Mutating a nanobody against an HPr domain-containing protein from Alphaproteobacteria

Target sequence: MSDTQPTGSPNAQGADGPLTRELQIVNKKGLHARASAKFVQCVERFQSQVTVTRANETVGGTSIMGLMMLAAAPGTTITVVAKGKDAAQAMDAIAALVSGRFGEEE

Starting nanobody, numbered sequentially along the chain: QVQLVESGGGLAKPGGSLRLSCVATGTISSLNIMGWYRQAPGKDRELVAEIVEGGLADYADSVKGRFTISRDDAKNAVYLQMSDLKSEDTAVYYCNILALLRGRRGRKLEDYWGQGTRVTVSS

This is the structural model for those sequences.
């Protein structure tokens, strides 16, 4: 069981977050350049700040190079944190993008 | 509009080398990803290699150590140096540029593709 304290302790899960989700990479190529670009495009639709963590490395959700350097292969899990006035909407969009294989057929 | 012009394809022997070139005409956003894809008969198009500004590149497992992607931003060009060619590298190779444009409501992705250049590897 992860022993990470919930981001947004009592009352912090309100309108602005921070919200934390663990998302599994399911597309064959993982967080390669094109997938990272789509991630950035998705995040930039929102006003919330997004960070992504894998293997104790944290990068900004708007950095293509940072996302690629996480080297998130299929089957691995990334931890996404969103904070801001539309954090819930941002997180839902990010989760849908990732579970939808970044629009890739595999 | 933007057009991608590939060159450098052709016939090679196993173990040989080819260098593919792709030059974009027109104006492309400075934030972009350049890449090469290939499609063999009866198969889906697959990523071969891609490179972002700054030089970070990624490769399909099947070509790692044999192919090298590079870019020349002054010429709006991307290259694929193909070495130690194998019969399974036979395919039409497509140049791709994915540009991240600044739109009125955030970024737009514009996906540009070349017409393809054929590579045949046979003895």
């Amino acid at each position: 069981m992860s022993d990470t304290q919930p981001t947004g302790s009592p009352n912090a899960q309100g309108a602005d977050g921070p919200l934390t989700r663990e998302l599994q990479i399911v597309n064959k190529k993982g967080l390669h350049a094109r997938a990272s670009a789509k991630f950035v495009q998705c995040v930039e639709r929102f006003q919330s700040q997004v960070t992504v963590t894998r293997a104790n490395e944290t990068v900004g959700g708007t950095s293509i190079m940072g996302l690629m350097m996480l080297a998130a292969a299929p089957g691995t899990t990334i931890t996404v944190v969103a904070k801001g006035k539309d954090a819930a909407q941002a997180m839902d969009a990010i989760a849908a993008l990732v579970s939808g294989r970044f629009g890739e057929e595999e | 509009q933007v057009q991608l012009v590939e060159s450098g394809g052709g016939l090679a022997k196993p173990g040989g080398s080819l260098r593919l070139s792709c030059v974009a005409t027109g104006t492309i956003s400075s934030l972009n990803i350049m890449g090469w894809y290939r499609q063999a008969p009866g198969k889906d198009r697959e990523l071969v290699a891609e490179i972002v500004e700054g030089g970070l590149a990624d490769y399909a497992d099947s070509v790692k150590g044999r192919f090298t992607i590079s870019r020349d931003d002054a010429k709006n060009a991307v290259y694929l140096q193909m070495s130690d060619l194998k019969s399974e590298d036979t395919a039409v190779y497509y140049c791709n540029i994915l540009a991240l444009l600044r739109g009125r409501r955030g970024r737009k992705l514009e996906d540009y593709w070349g017409q393809g250049t054929r590579v045949t590897v046979s003895s």

None of these binders has been made or assayed; all structures and effects on binding are computed predictions.

1. Leu100, in the binder's CDR3, rests against the target's Ala37 and Ile64. How does L100A compare with the starting design, the first incumbent? Prediction: The mutation is deleterious. Alanine only grazes Ile64, and the binder's Leu109 takes over the contact with Ala37. A methyl group is probably too short to cover this hydrophobic patch. Leu100 stays.

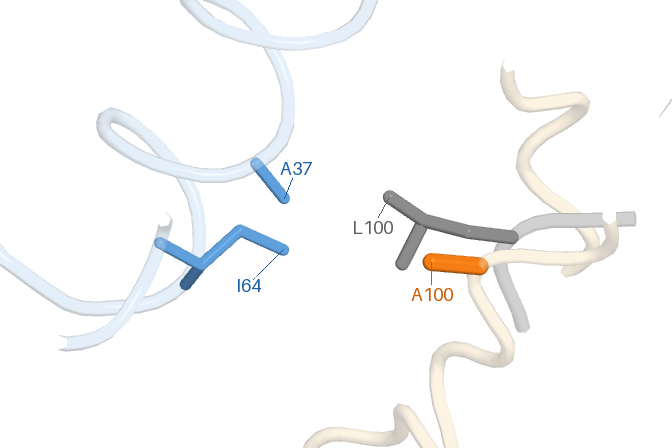
L100A beside the target's Ala37 and Ile64, with the old side chain gray, the new one orange and target residues blue. Each close-up shows one of several predicted models, with close polar atoms joined by dashes; the text counts only contacts that most of the models share.

2. The binder's Leu31, in CDR1, also lies against the target's Ile64. What happens when L31D puts a charge there? Prediction: The candidate outperforms the incumbent in silico and replaces it. Asp31 makes no consistent contact with the target, while the binder's Arg107 gains a backbone hydrogen bond to the target's Glu44. The leucine appears dispensable, and the benefit may be indirect, through a small change in how the binder sits.

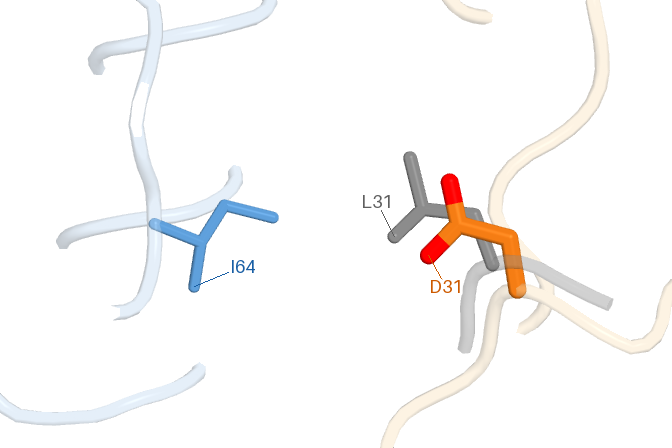
L31D with the target's Ile64.

3. The binder's Glu50, in CDR2, lies against the target's His32 and Ala33, hydrogen-bonding to His32 and to the backbone of Ala33 and Arg34. Asn96, in CDR3, also hydrogen-bonds to Arg34. What do E50Y and N96Y do together? Prediction: The pair is strongly deleterious and is discarded. The binder docks differently, with Tyr50 against the target's Ala37 and Ile64 and Tyr96 against Met65. The bulky rings probably cannot fit the original polar network, though this candidate cannot divide the blame between them.

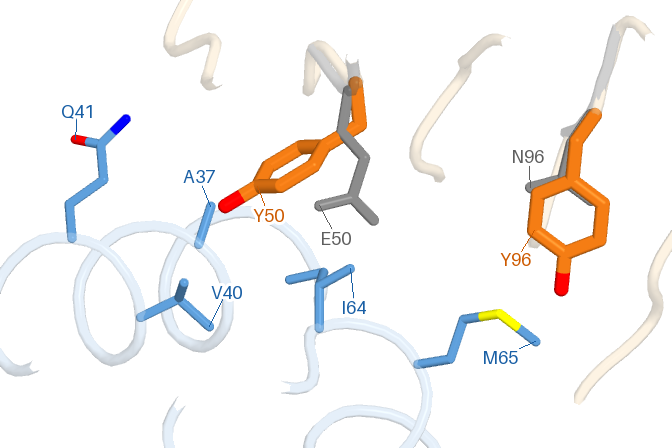
E50Y and N96Y, with the old binder overlaid on the new pose, beside the target's Ala37, Val40, Gln41, Ile64 and Met65.

4. Asp58, in the binder's CDR2, touches the target's His32. What comes of lengthening it by a methylene with D58E? Prediction: This candidate underperforms in silico, so Asp58 remains. Glutamate keeps the His32 contact, reaches the target's Met68 and hydrogen-bonds to the backbone of Ala33. However, the binder's Arg107 loses its backbone hydrogen bond to Glu44, which may offset the local gain.

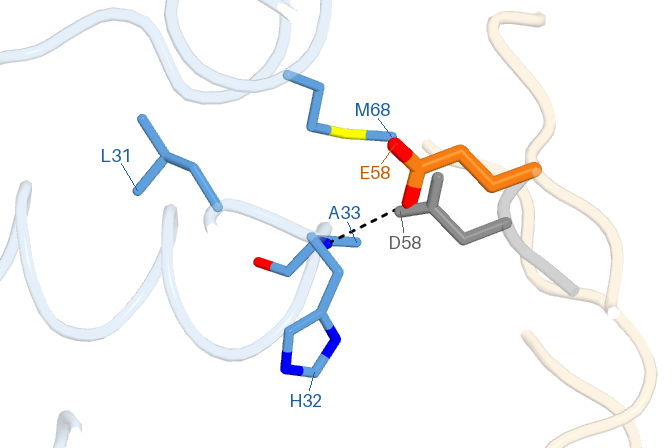
D58E with the target's Leu31, His32, Ala33 and Met68.

5. The binder's Asp111, in CDR3, forms a salt bridge with the target's Arg34. How does D111Y fare? Prediction: It is deleterious and is dropped. Tyr111 merely brushes the target's Lys38, and the salt bridge is gone. The binder's framework residue Tyr37 now leans on Arg34, but that contact seems a poor substitute for an opposite charge.

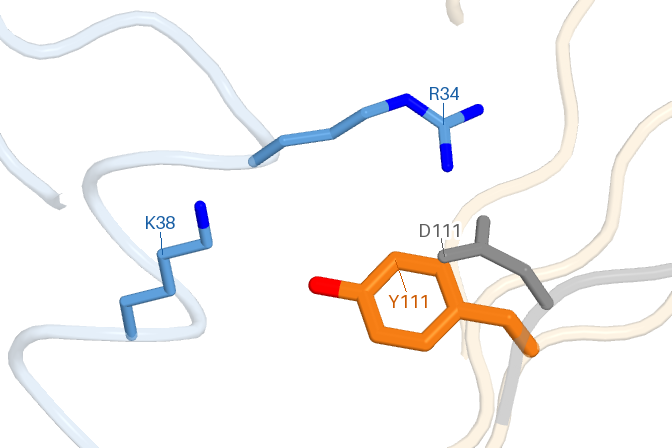
D111Y with the target's Arg34 and Lys38.

6. The next candidate changes that salt-bridging Asp111 along with Gly103, a CDR3 residue that has no regular contact with the target. What is the effect of G103A with D111E? Prediction: The combination is beneficial, and both mutations enter the incumbent. Glu111 preserves the bridge to the target's Arg34, Ala103 stays clear of the target, and the binder's Leu109 gains a backbone hydrogen bond to Gln41. A longer acid might let the loop settle better, or alanine might restrict its flexibility; their contributions are not separated.

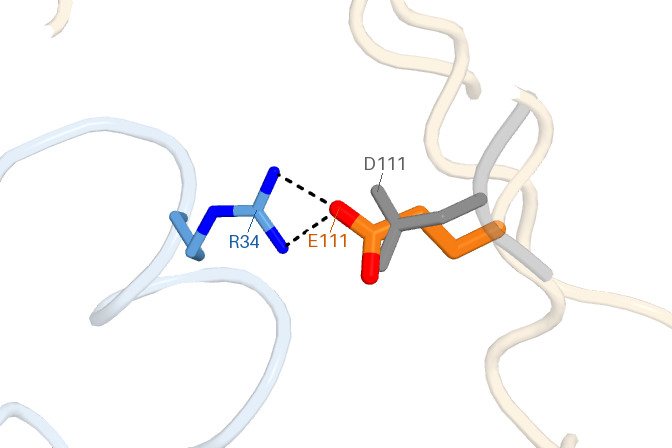
D111E with the target's Arg34.

7. The binder's Val52, in CDR2, contacts the target's Met68, while Leu100 now sits against Val40 and Ile64. What follows from V52S with L100Y? Prediction: The candidate underperforms by a wide margin in silico and is rejected. The binder cannot be placed reliably on the target, so no new contacts can be assigned. Serine removes hydrophobic surface and tyrosine adds bulk, and either could unsettle the fit.

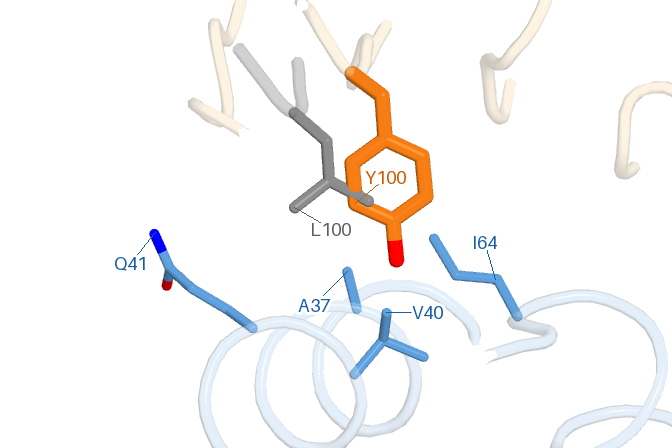
L100Y with the target's Ala37, Val40, Gln41 and Ile64.

8. In the incumbent, Asp31 just brushes the target's Ile64, and Gly54 in CDR2 just brushes Met65. What do D31S and G54I bring? Prediction: Together they are strongly deleterious, and neither is kept. Ser31 has no lasting target contact, Ile54 presses against Met65, and the binder's Leu109 loses its backbone hydrogen bond to Gln41. A branched residue may strain a loop that relies on glycine's flexibility, but the loss of the aspartate could also matter.

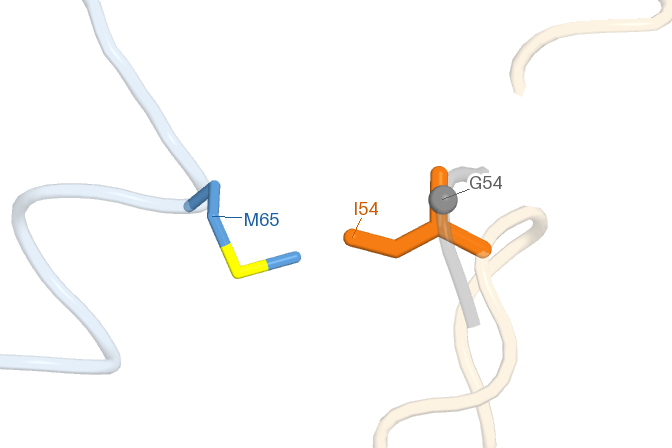
G54I with the target's Met65.

9. Leu109, in the binder's CDR3, lies along a target helix, touching Ala37, Lys38 and Gln41 and hydrogen-bonding to Gln41 through its backbone. How does L109Y change things? Prediction: The mutation is strongly deleterious, so leucine stays. Tyr109 contacts the target's Gln41 and Ile64, giving up Ala37, Lys38 and the hydrogen bond. The binder's Arg107 also loses its backbone bond to Glu44. The ring is probably too large for leucine's place and displaces the loop.

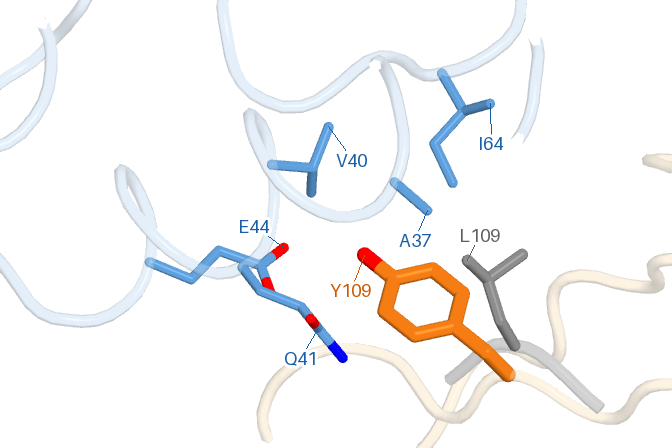
L109Y, with the old binder overlaid on the new pose, beside the target's Ala37, Val40, Gln41, Glu44 and Ile64.

10. The binder's Leu100 covers the target's Val40 and Ile64, and Leu109 covers Ala37, Lys38 and Gln41. What if both are exchanged for other hydrophobic residues, with L100F and L109M? Prediction: The candidate heavily underperforms in silico and is set aside. Phe100 keeps Ile64 but trades Val40 for Ala37. Met109 keeps Ala37 and Gln41 but loses Lys38 and the backbone hydrogen bond. Shape seems to matter as well as hydrophobicity in at least one of these positions.

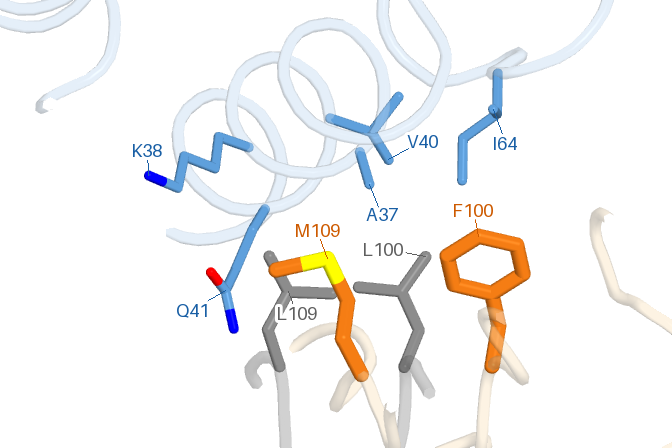
L109M and L100F with the target's Ala37, Lys38, Val40, Gln41 and Ile64.

11. What happens when L109G removes the binder side chain that lies against the target's Ala37, Lys38 and Gln41? Prediction: The effect is deleterious, and the incumbent stands. Gly109 retains only a faint contact with Gln41, although the binder's Asp58 gains a hydrogen bond to the backbone of Ala33. An unfilled space appears costly here, though less so than tyrosine's bulk.

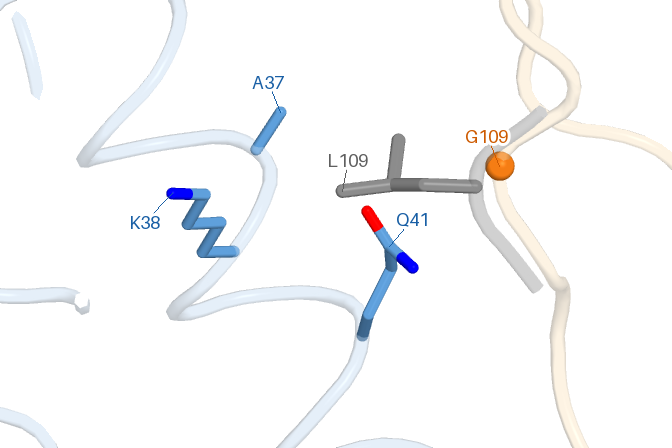
L109G with the target's Ala37, Lys38 and Gln41.

12. With Ala103 and Glu111 in the binder, Asp58 makes only light contact with the target's His32. What does D58E do in this background? Prediction: It is beneficial and joins the incumbent. Glu58 again contacts His32 and Met68 and hydrogen-bonds to the backbone of Ala33, while the binder's Glu50 gives up its bonds to His32 and Ala33. Unlike in candidate 4, Arg107 keeps its backbone bond to Glu44. The revised CDR3 may accommodate the longer acid better, a reminder that a mutation's effect can depend on the rest of the sequence.

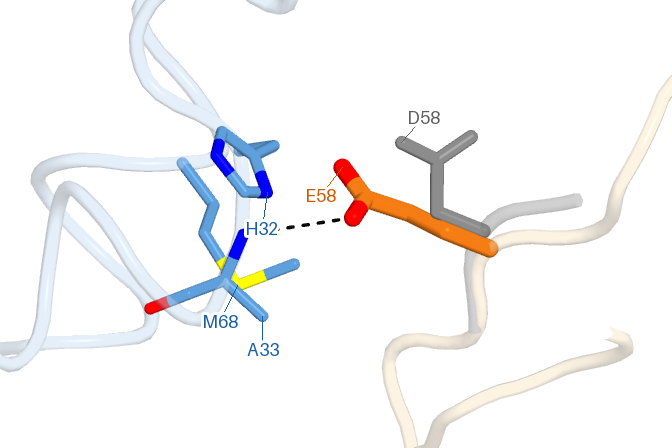
D58E with the target's His32, Ala33 and Met68.

13. The binder's Leu56, in CDR2, rests against the target's Met65 and Met68, and Leu109 still spans Ala37, Lys38 and Gln41. How does L56Y with L109N perform? Prediction: In silico it falls far short of the incumbent, which is retained. Tyr56 extends to the target's Met69, but Asn109 is left with only a hydrogen bond to Gln41. Elsewhere in the binder, Ile33 reaches Ile64 and Glu50 regains its Ala33 bond, while Glu58 loses His32 and Ala33 and Leu100 loses a contact with Gln41. Losing leucine's hydrophobic cover at 109 is a plausible cause, though Tyr56 may contribute.

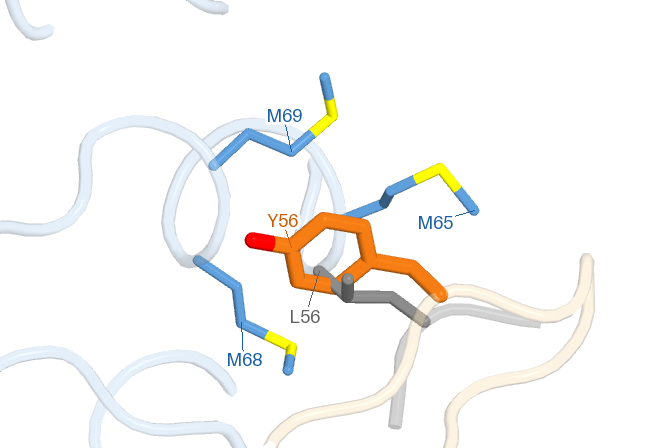
L56Y with the target's Met65, Met68 and Met69.

14. The binder's Asn96 now only skims the target's Arg34. What does N96Y do on its own? Prediction: The mutation is deleterious and is not carried forward. Tyr96 touches Arg34 just as lightly, and the binder's Tyr37 loses its hydrogen bond to that arginine. The ring probably crowds the neighboring polar groups without adding a useful contact.

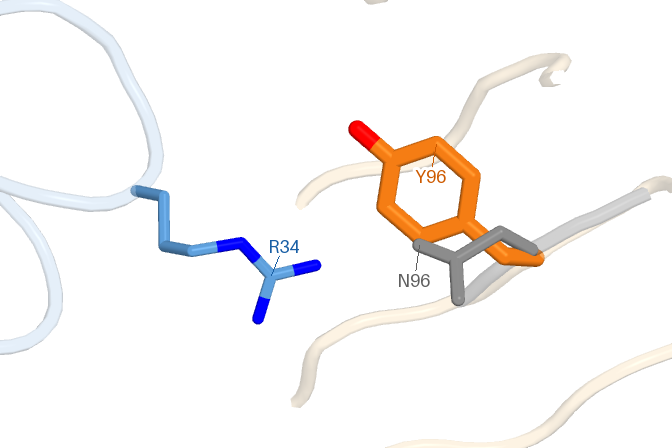
N96Y with the target's Arg34.

15. Glu53, in the binder's CDR2, grazes the target's Met65, while Leu101 in CDR3 has no persistent target contact. What results from E53T with L101V? Prediction: The candidate outperforms the incumbent in silico, and both mutations are adopted. Thr53 still grazes Met65, and Val101 remains off the target. The binder's Val52 gains a contact with Ile64, while Leu100 loses Gln41. These shifts neither clearly explain the gain nor show which mutation produces it.

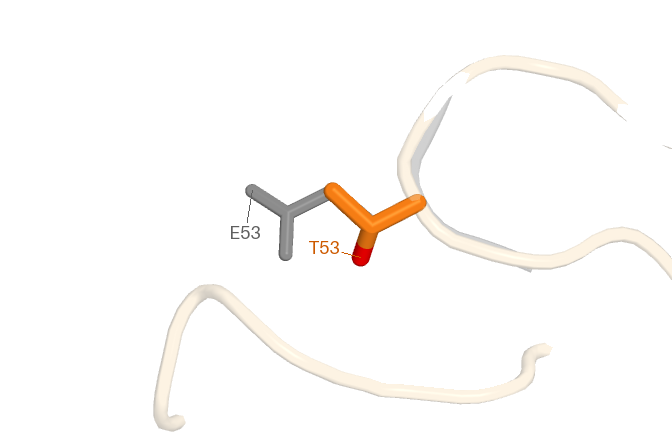
E53T, with no target residue near enough to be drawn.

16. Arg107, in the binder's CDR3, lies against the target's Glu44 and holds it by a salt bridge and a backbone hydrogen bond. What does R107L do? Prediction: It is deleterious, so arginine stays. Leu107 still touches Glu44 but cannot pair with its charge, and its backbone bonds to Gln41 instead. The binder's Asp31 gains contact with Ile64 and Leu100 with Gln41, while Leu109 loses Ala37 and its backbone bond to Gln41. The charge pair probably helps hold this stretch of loop in place.

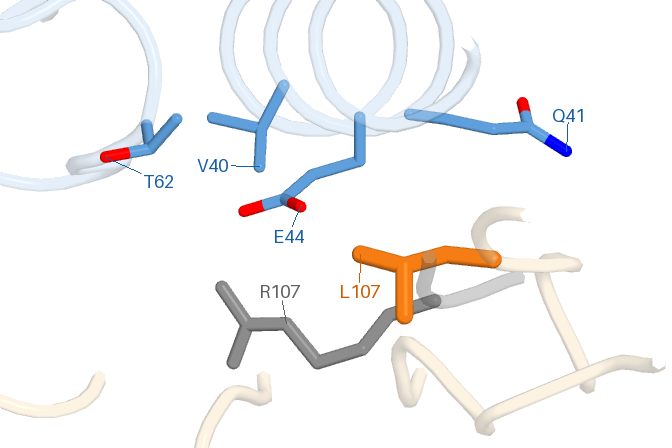
R107L with the target's Val40, Gln41, Glu44 and Thr62.

The best design overall is candidate 15, which carries L31D, E53T, D58E, L101V, G103A and D111E. It far outperforms the starting nanobody in silico, and its interface is predicted with confidence.

Final sequence: QVQLVESGGGLAKPGGSLRLSCVATGTISSDNIMGWYRQAPGKDRELVAEIVTGGLAEYADSVKGRFTISRDDAKNAVYLQMSDLKSEDTAVYYCNILALVRARRGRKLEEYWGQGTRVTVSS

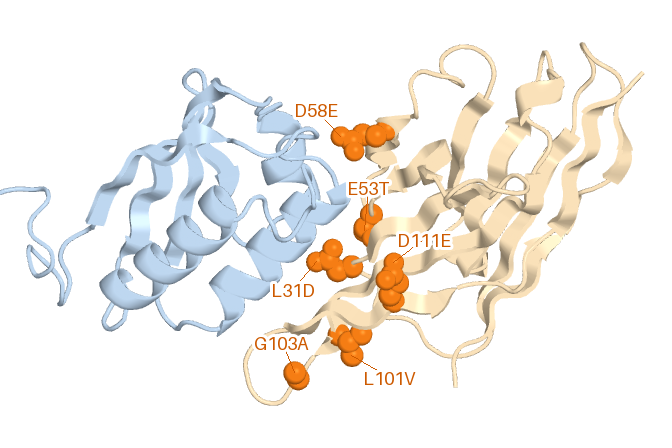
The final complex, with the target pale blue, the binder pale orange and the side chains that differ from the start shown as orange spheres.

For this target, the predictions favor medium-sized aliphatic side chains over the helical surface, flanked by complementary charges. In the binder's CDR3, Leu100 covers the target's Val40 and Ile64, and Leu109 fits along Ala37, Lys38 and Gln41. In CDR2, Val52 and Leu56 cover Met65 and Met68, with Val52 also reaching Ile64. The target's Arg34 is best met by an acid at binder position 111, supported by Tyr37 and Leu98, and its Glu44 by arginine at 107. The binder's Ile33 and Glu50 rest against the target's Ala33, while Glu58 engages His32, Met68 and the Ala33 backbone, a choice favored only once Ala103 and Glu111 are present.

The predictions argue against trimming Leu100 or Leu109, removing either salt bridge, and placing tyrosine at 96, 109 or 111. Every candidate that adds an aromatic ring underperforms, although several carry a second mutation that may share the blame. The computed gains come from conservative changes to acidic residues and from peripheral positions, with the central hydrophobic residues left intact.